Designing a minibinder against a PIN domain protein

The binder covers a mostly helical surface of a PIN domain protein from Fuerstiella marisgermanici, where hydrophobic side chains lie among charged ones. The structures and outcomes here all come from computer prediction, not measurement, and real binding may differ.

The target sequence, possibly one domain of a larger protein: MVMDSSAVIAVLRREAGAENVIPHLRTALISSVNVAEVFYIAEAEGAGRSEISSALARMELTEVGFDREQAERLASLYSITRGGSVGFADRACLALADRYQLPVLTGDREWIKYDIDLDIRLFRHAEAA

The starting binder, 70 residues long: RRRFSERDRRDMRRIRDRIDRAERAGESMQDVLFEVLAGERYSPELLSLLIELFLFGPLDPASLRRRLRF

Structure prediction before any mutation:
């Protein structure tokens, strides 16, 4: 399973759905680009670098470096995901999952609408209308 | 500080007993907390405390037991 930034942030913030992420932490992959995004988001909210680094270490996540093959996969995903709310780090997550043909765990419902040959799973449900 | 229900207190006692057994067996408290968090559904209030201990708290058995007592 590959996690995006939203899954890790849900655990850090103790958000609803975090209980659905935690069982996967020790076996999941996360792109180093998503790790960078987690630091950026958490620090913008006032968290300390060493505090976040320590919390991430406790999750025992397997961080995967972003390489040339993933960069090419990310570029190929751009046209499929253009015009939505998907950012650069989101595409890095999808590229990693595509590389290894692994399911993706995300909080972003928009991802299930894209024509991507991946198993996209939500760790929480969107607010009911 | 949140108020814990009778069920929460029962869950906390069970978790403290698991920590006691782990200490005697020389198990990793980090491994124990993964087991605890993955094994049961908790109230939102208790889950929040457990995640806090898991990510940010001291991991020695005595400190964990103190935080799980109310």
């Amino acid at each position: 399973m590959v996690m995006d930034s939203s899954a890790v942030i849900a655990v850090l913030r103790r958000e609803a759905g975090a209980e659905n992420v935690i069982p996967h932490l020790r076996t999941a992959l996360i792109s180093s680009v998503n790790v960078a995004e987690v630091f950026y988001i958490a620090e913008a909210e006032g968290a300390g670098r060493s505090e976040i680094s320590s919390a991430l270490a406790r999750m025992e996540l397997t961080e995967v470096g972003f390489d040339r093959e993933q960069a090419e996969r990310l570029a190929s995903l751009y046209s499929i995901t253009r015009g939505g709310s998907v950012g650069f780090a989101d595409r890095a997550c999808l590229a990693l999952a595509d590389r290894y043909q692994l399911p993706v765990l995300t909080g972003d419902r928009e991802w299930i609408k894209y024509d991507i040959d991946l198993d996209i799973r939500l760790f929480r449900h969107a607010e009911a209308a | 500080r949140r108020r814990f229900s009778e069920r929460d207190r029962r869950d906390m006692r069970r978790i403290r007993d698991r920590i006691d057994r782990a200490e005697r067996a020389g198990e990793s408290m980090q491994d124990v907390l993964f087991e605890v968090l993955a094994g049961e559904r908790y109230s939102p209030e208790l889950l929040s405390l457990l995640i806090e201990l898991f990510l940010f708290g001291p991991l020695d058995p005595a400190s964990l037991r103190r935080r799980l007592r109310f």

The binder meets the target mainly through its second and third helices. Each mutant is made from the current lead and compared with it, beginning with the starting design.

1. Asp31, in the binder's second helix, forms a salt bridge with target Arg26 and lies near the like charge of Glu60. Would mutating Asp31 to Trp make a poorer binder? Yes, a far poorer one is predicted, and the lead stays. No reliable bound arrangement emerges. The lost charge pair and the added bulk may both contribute.

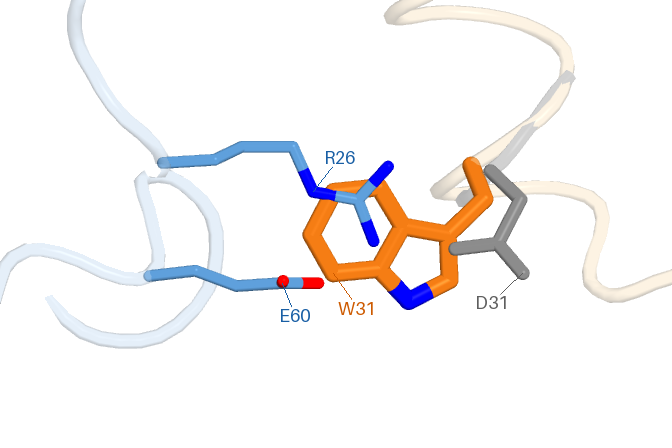
Asp31 to Trp is laid onto the earlier design's pose near target Arg26 and Glu60, with the old side chain gray, the new one orange and target residues blue. Here and below, any dashes link polar atoms that lie close in one sampled model; only those that persist from model to model count as bonds in the text.

2. Ser48, in the binder's third helix, only grazes target Arg14. What outcome is expected from Ser48 to Asp? Binding is likely improved, and this mutant becomes the current lead. Asp48 rests against Arg14 and forms a salt bridge with it. That new charge pair probably outweighs the loss of another, between binder Arg41 and target Glu19.

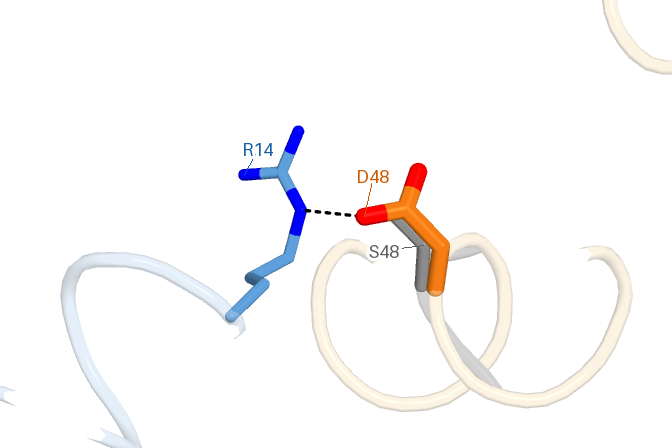
Ser48 to Asp is shown beside target Arg14.

3. Binder Leu55, in the third helix, nestles among target Val11, Leu12, Ala55 and Met59. Is the Leu55 to Phe mutant a tighter or a looser binder? Much looser, by prediction. The ring touches target Val11, Leu25, Arg58 and Met59 but leaves Leu12 and Ala55. Nearby, binder Leu53 loses its backbone hydrogen bond to target Arg58, and binder Phe54 leaves target Leu25. Despite some gains elsewhere, the ring seems to fit poorly and disturb its neighbors.

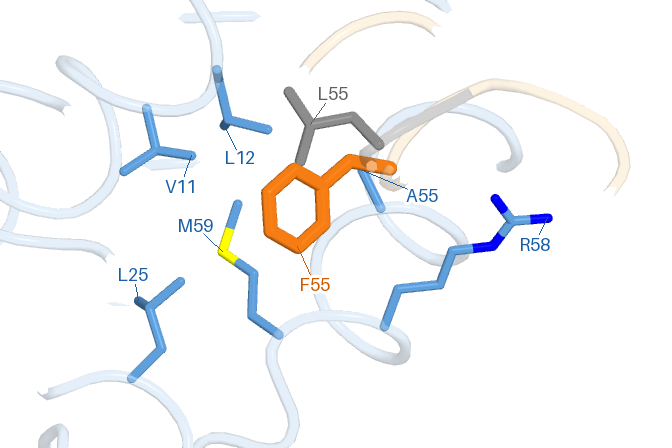
Leu55 to Phe is shown with target Val11, Leu12, Leu25, Ala55, Arg58 and Met59.

4. Phe34, in the binder's second helix, lies against target Leu25, Arg26, Met59 and Glu60. How does Phe34 to Leu fare against the current lead? It fares far worse in the prediction. Leucine keeps only the contact with Arg26. It is still hydrophobic, but apparently lacks the reach and flat shape that suit this spot.

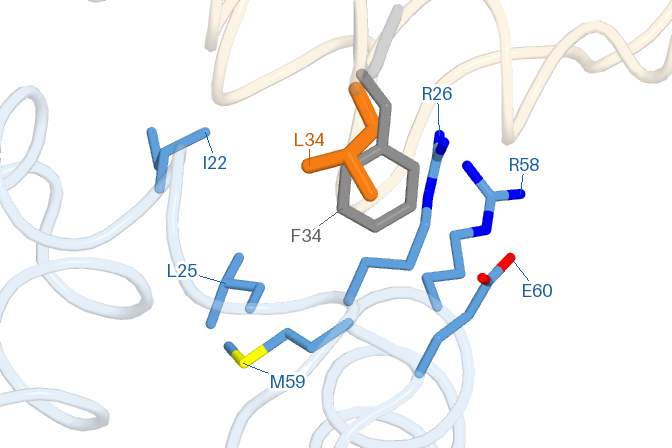
Phe34 to Leu is shown with target Ile22, Leu25, Arg26, Arg58, Met59 and Glu60.

5. Suppose the binder carried Leu55 to Met, replacing the side chain that meets target Val11, Leu12, Ala55 and Met59. Would binding suffer? Yes, severely, according to the model. Methionine retains only Val11 and Met59, although binder Phe56 gains a backbone hydrogen bond to target Arg58. Since both a ring and a flexible chain lose Leu12 and Ala55, leucine's branched shape probably matters.

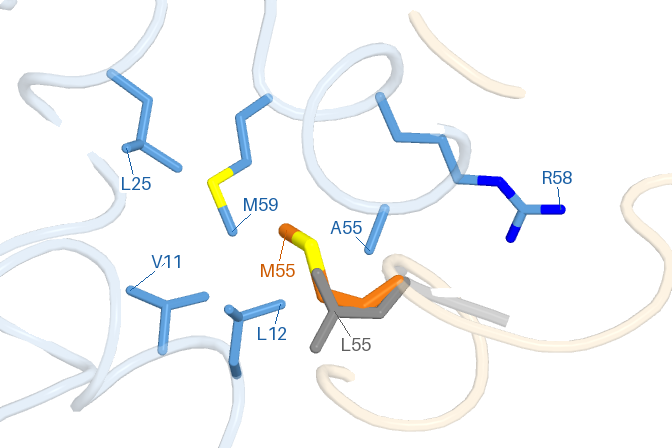
Leu55 to Met is shown with target Val11, Leu12, Leu25, Ala55, Arg58 and Met59.

6. Ile51, in the binder's third helix, sits against target Arg14 and Ile22. What is the expected result of Ile51 to Trp? Binding is likely impaired. Tryptophan keeps those partners, adds target Val11, Ala18 and Glu19, and hydrogen bonds to the Val11 backbone. However, binder Ala38, Leu47 and Glu52 lose their packing against target Pro23, Glu19 and Arg14, respectively. The large ring may gain its own contacts by pushing its neighbors away.

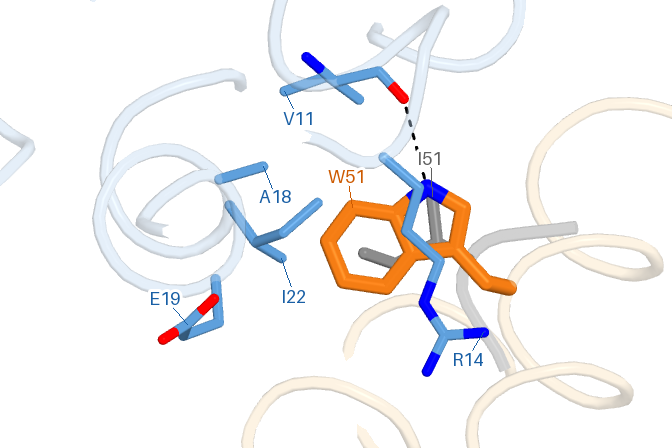
Ile51 to Trp is shown with target Val11, Arg14, Ala18, Glu19 and Ile22.

7. Binder Phe34 spans target Leu25, Arg26, Met59 and Glu60. Does Phe34 to Trp tighten or loosen binding? It is predicted to loosen it greatly. Tryptophan keeps these contacts, reaches target Ile22, and hydrogen bonds to Glu60 and the Arg58 backbone. Yet binder Leu37 and Ala38 come away from target Ile22 and Pro23, and binder Leu53 loses its bond to Arg58. The extra bulk plausibly unseats the surrounding helices.

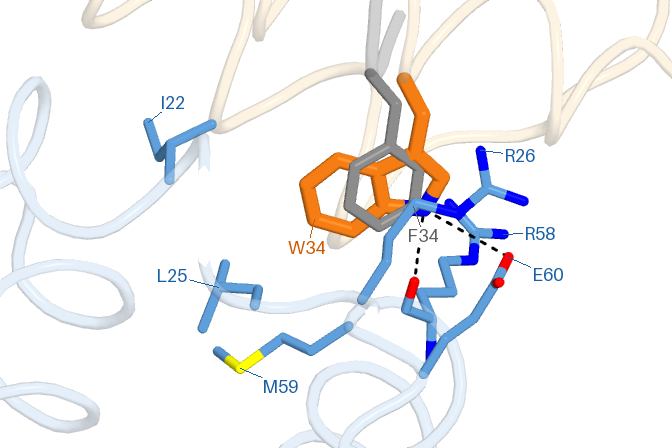
Phe34 to Trp is shown with target Ile22, Leu25, Arg26, Arg58, Met59 and Glu60.

8. Phe34 to Gln puts a polar side chain where the binder's ring meets target Leu25, Arg26, Met59 and Glu60. How does this mutant fare? Far worse, the model suggests. Glutamine hydrogen bonds to the backbone of target Ile22 but packs only against Arg26. The new bond seems a poor exchange for the ring's broad nonpolar contact.

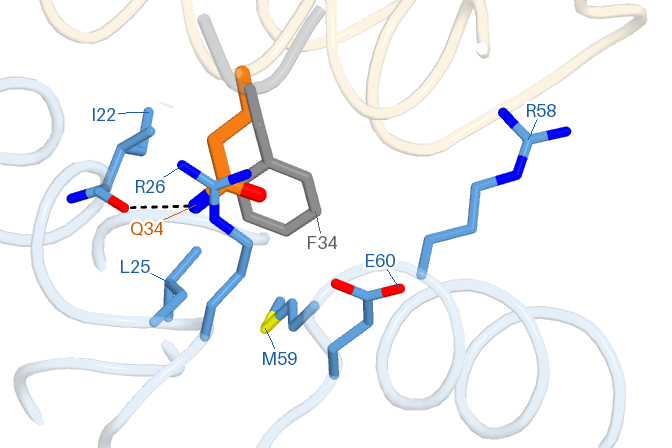
Phe34 to Gln is shown with target Ile22, Leu25, Arg26, Arg58, Met59 and Glu60.

9. This mutant combines Phe34 to Ile, Leu53 to Ser and Leu55 to Tyr. In the lead, binder Phe34 and Leu55 both touch target Met59 and its hydrophobic neighbors, while binder Leu53 bonds through its backbone to target Arg58. Would the combination bind more poorly? Yes, much more poorly by prediction, with no dependable docking. Positions 34 and 55 have each been sensitive alone, but the blame cannot be divided here.

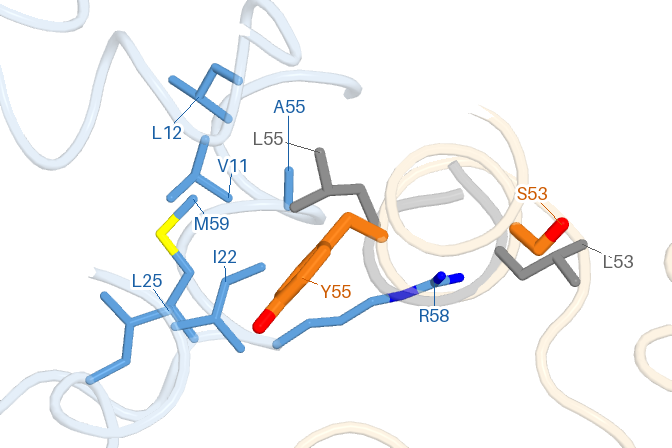
Leu55 to Tyr and Leu53 to Ser are shown with target residues including Val11, Leu12, Ala55, Arg58 and Met59.

10. Binder Arg2, in a loop, lies near the like charge of target Arg14, Asp48 pairs with that arginine, and Phe34 covers the patch around target Leu25 and Met59. What is expected from Arg2 to Gln, Phe34 to Leu and Asp48 to Leu together? Binding is likely much impaired, and the model finds no convincing complex. Phe34 to Leu was already very costly alone, and a salt bridge is removed too, so any benefit of neutralizing Arg2 is hidden.

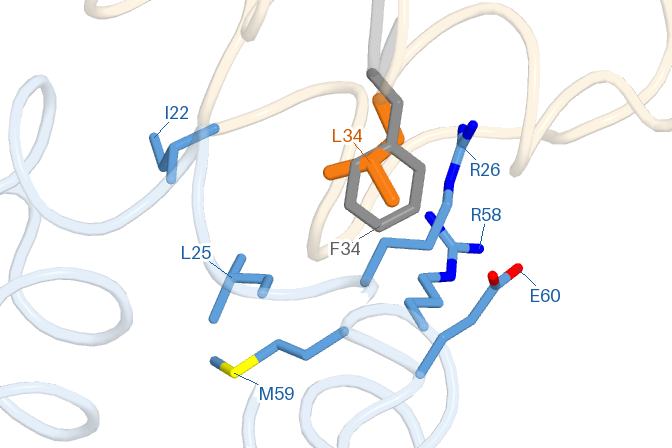
Phe34 to Leu is shown for this combined mutant with target Ile22, Leu25, Arg26, Arg58, Met59 and Glu60.

11. Binder Leu37 touches target Ile22, binder Leu55 sits by target Val11 and Leu12, and binder Leu59, in a loop, leans on target Arg58. Is a mutant with Leu37 to Met, Leu55 to Asn and Leu59 to Phe tighter or looser? Far looser is the prediction, with no trustworthy placement on the target. Polar asparagine in a hydrophobic site is a plausible cause, though it is not tested alone.

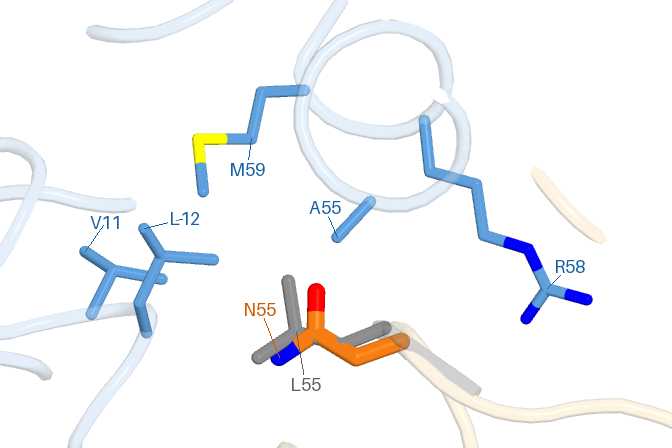
Leu55 to Asn is laid onto the earlier design's pose with target Val11, Leu12, Ala55, Arg58 and Met59.

12. Binder Asp31 pairs with target Arg26. In the third helix, binder Phe54 touches target Leu25 and bonds through its backbone to Arg58, while binder Phe56 covers target Glu51 and Ala55. How do Asp31 to Gln, Phe54 to Gln and Phe56 to Asp fare together? Far worse in the model, which cannot place the binder with confidence. Losing the salt bridge, removing the rings and bringing an acid near target Glu51 could all contribute.

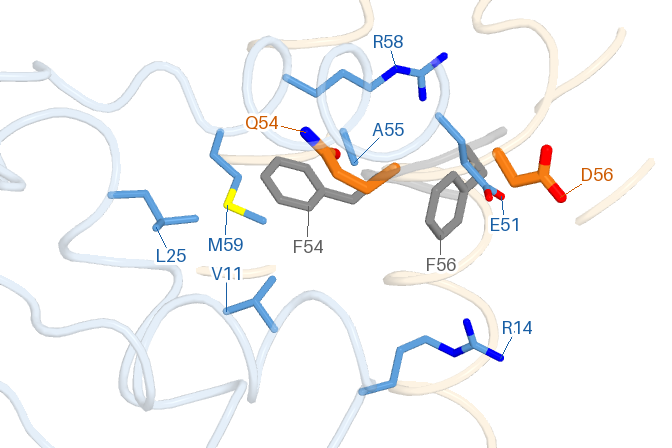
Phe54 to Gln and Phe56 to Asp are laid onto the earlier design's pose with target residues including Leu25, Glu51, Ala55 and Arg58.

13. Suppose Phe34 to Trp, Glu52 to Trp and Leu59 to Gln were combined. In the lead, binder Phe34 covers target Leu25, Arg26, Met59 and Glu60, Glu52 forms a salt bridge with target Arg14, and Leu59 touches target Arg58. Would this be a poorer binder? Yes, it is predicted to be poorer. The new residues keep the old packing partners and Trp34 hydrogen bonds to Glu60, but the salt bridge goes and binder Ala38 again leaves target Pro23. The contacts do not settle why the decline is milder than with Trp34 alone.

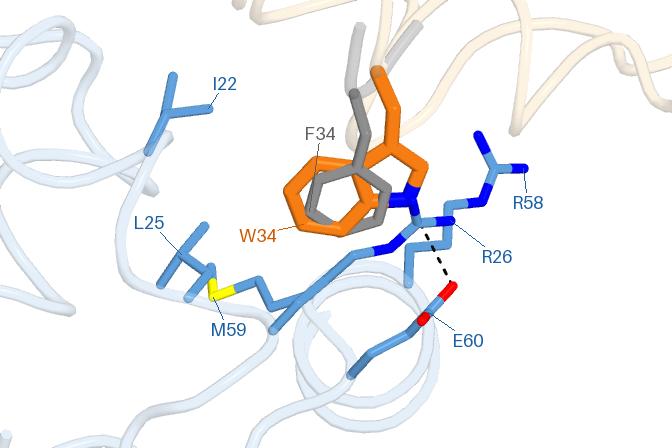
Phe34 to Trp is shown for this combined mutant with target Ile22, Leu25, Arg26, Arg58, Met59 and Glu60.

14. Gln30, in the binder's second helix, touches target Arg58 and hydrogen bonds to its backbone. Binder Glu52 pairs with target Arg14, and binder Phe54 meets target Leu25 and Arg58. What is expected from Gln30 to Asn, Glu52 to Arg and Phe54 to Trp? Binding is likely much improved, and all three mutations pass into the new lead. Asn30 adds a hydrogen bond to target Glu60, and Trp54 extends to target Met59. Binder Phe34 gives up Leu25, Met59 and Glu60 for target Ile22, while binder Arg41 regains its salt bridge with target Glu19 and bonds to Asn20. This rearrangement may explain the gain, but no single mutation can be credited. Arg52 trades a salt bridge for a like charge against Arg14, so the contacts offer no clear case for it.

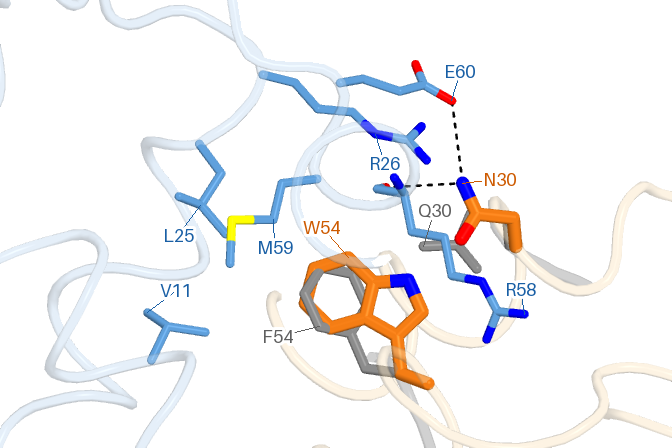
Phe54 to Trp and Gln30 to Asn are shown with target Val11, Leu25, Arg26, Arg58, Met59 and Glu60.

15. In the current lead, Asp48 pairs with target Arg14, Leu53 just brushes target Arg58, and Trp54 covers target Leu25 and Met59. Do Asp48 to Val, Leu53 to Phe and Trp54 to Phe give a tighter or a looser binder? A much looser one is predicted. Val48 touches Arg14 without a salt bridge, Phe53 still makes little contact, and Phe54 keeps only its backbone bond to Arg58. Binder Phe34 returns to Leu25 and Met59. The result fits useful roles for Asp48 and Trp54 without separating them.

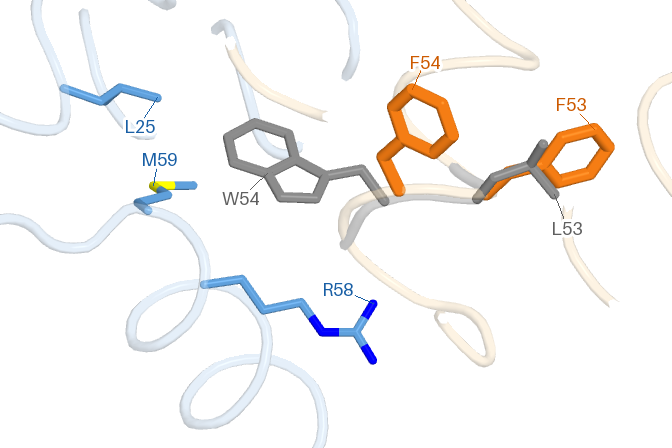
Trp54 to Phe and Leu53 to Phe are shown with target Leu25, Arg58 and Met59.

16. Tyr42, in a binder loop, has no lasting contact with the target. How does Tyr42 to Phe fare? About equally in the prediction, so the lead is kept. Phenylalanine makes no steady contact either, suggesting that the hydroxyl adds little to binding.

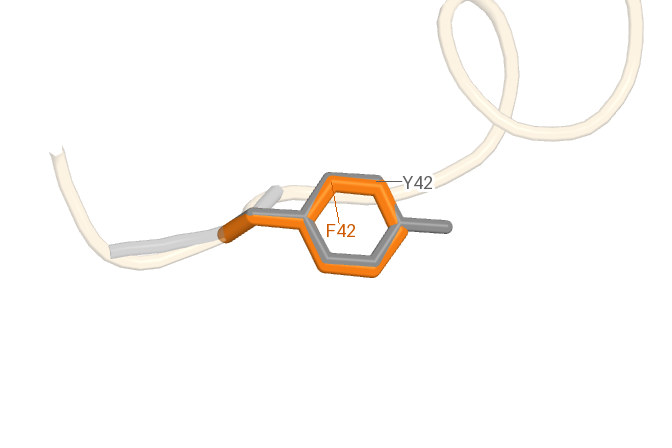
Tyr42 to Phe is shown, with no target residue close enough to draw.

17. Arg13, in the binder's first helix, does not consistently touch the target. Would Arg13 to Ala make a poorer binder? No, the model rates it about as good as before, and the lead is unchanged. Alanine also stays clear of the target, so this charge is probably dispensable for binding.

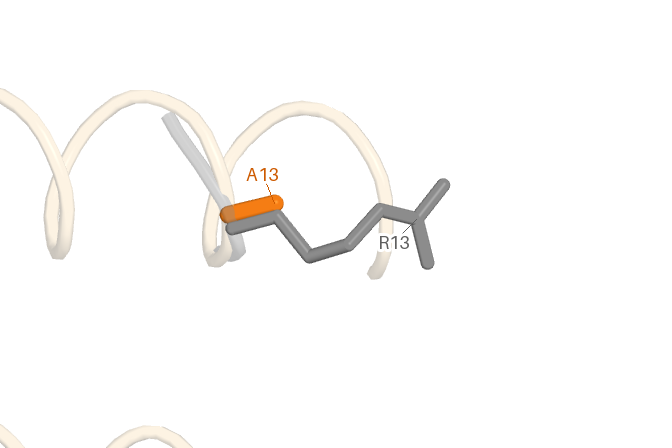
Arg13 to Ala is shown, with no target residue near enough to appear.

18. Binder Ala22, also in the first helix, has no regular partner on the target. What is the expected outcome of Ala22 to Gly? Binding is likely comparable, and the mutation is not kept. Glycine gains no steady contact. It tends to destabilize helices, but no cost to predicted binding appears here.

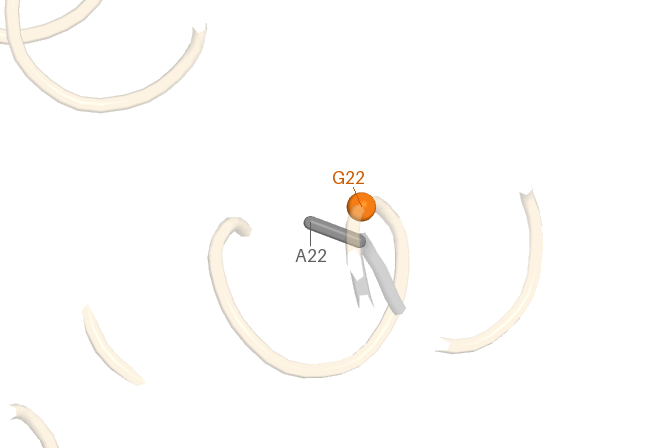
Ala22 to Gly is shown, with no target residue within drawing range.

The best design overall is mutant 14, which is predicted to bind far better than the starting design and has a confidently modelled interface. It carries Gln30 to Asn, Ser48 to Asp, Glu52 to Arg and Phe54 to Trp.

Its sequence: RRRFSERDRRDMRRIRDRIDRAERAGESMNDVLFEVLAGERYSPELLDLLIRLWLFGPLDPASLRRRLRF

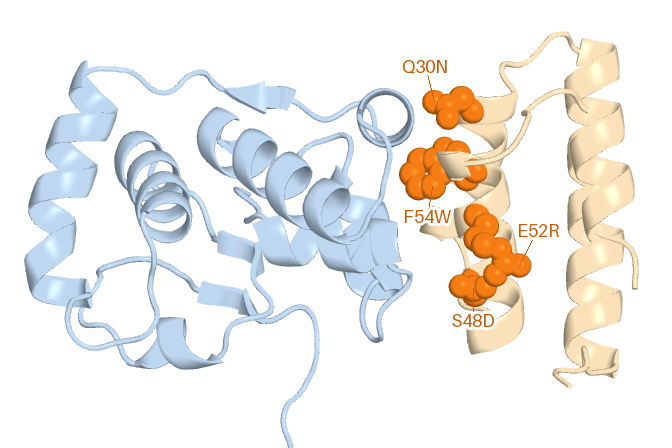
The whole final complex is shown with the target pale blue, the binder pale orange and the side chains that differ from the start as orange spheres.

The predictions favor a binder with closely fitted hydrophobic side chains over target Ile22, Leu25, Ala55 and Met59. On the binder, that means phenylalanine at 34 and leucine at 55, where every replacement tried scores poorly, and isoleucine over tryptophan at 51. The best design also has tryptophan at 54, supported only by combined mutations, and retains Leu37 and Phe56 as packing residues.

Around this core, the predictions favor acids at binder positions 31 and 48, facing target Arg26 and Arg14. The best model adds binder Arg41 against target Glu19, Asn30 bonding to target Arg58 and Glu60, and backbone hydrogen bonds from binder Trp54 and Gly57 to Arg58. The changes tried at binder positions 13, 22 and 42 matter little. The predictions argue against polar or smaller residues at the main hydrophobic sites, and against bulk that gains contacts for one side chain while costing its neighbors theirs.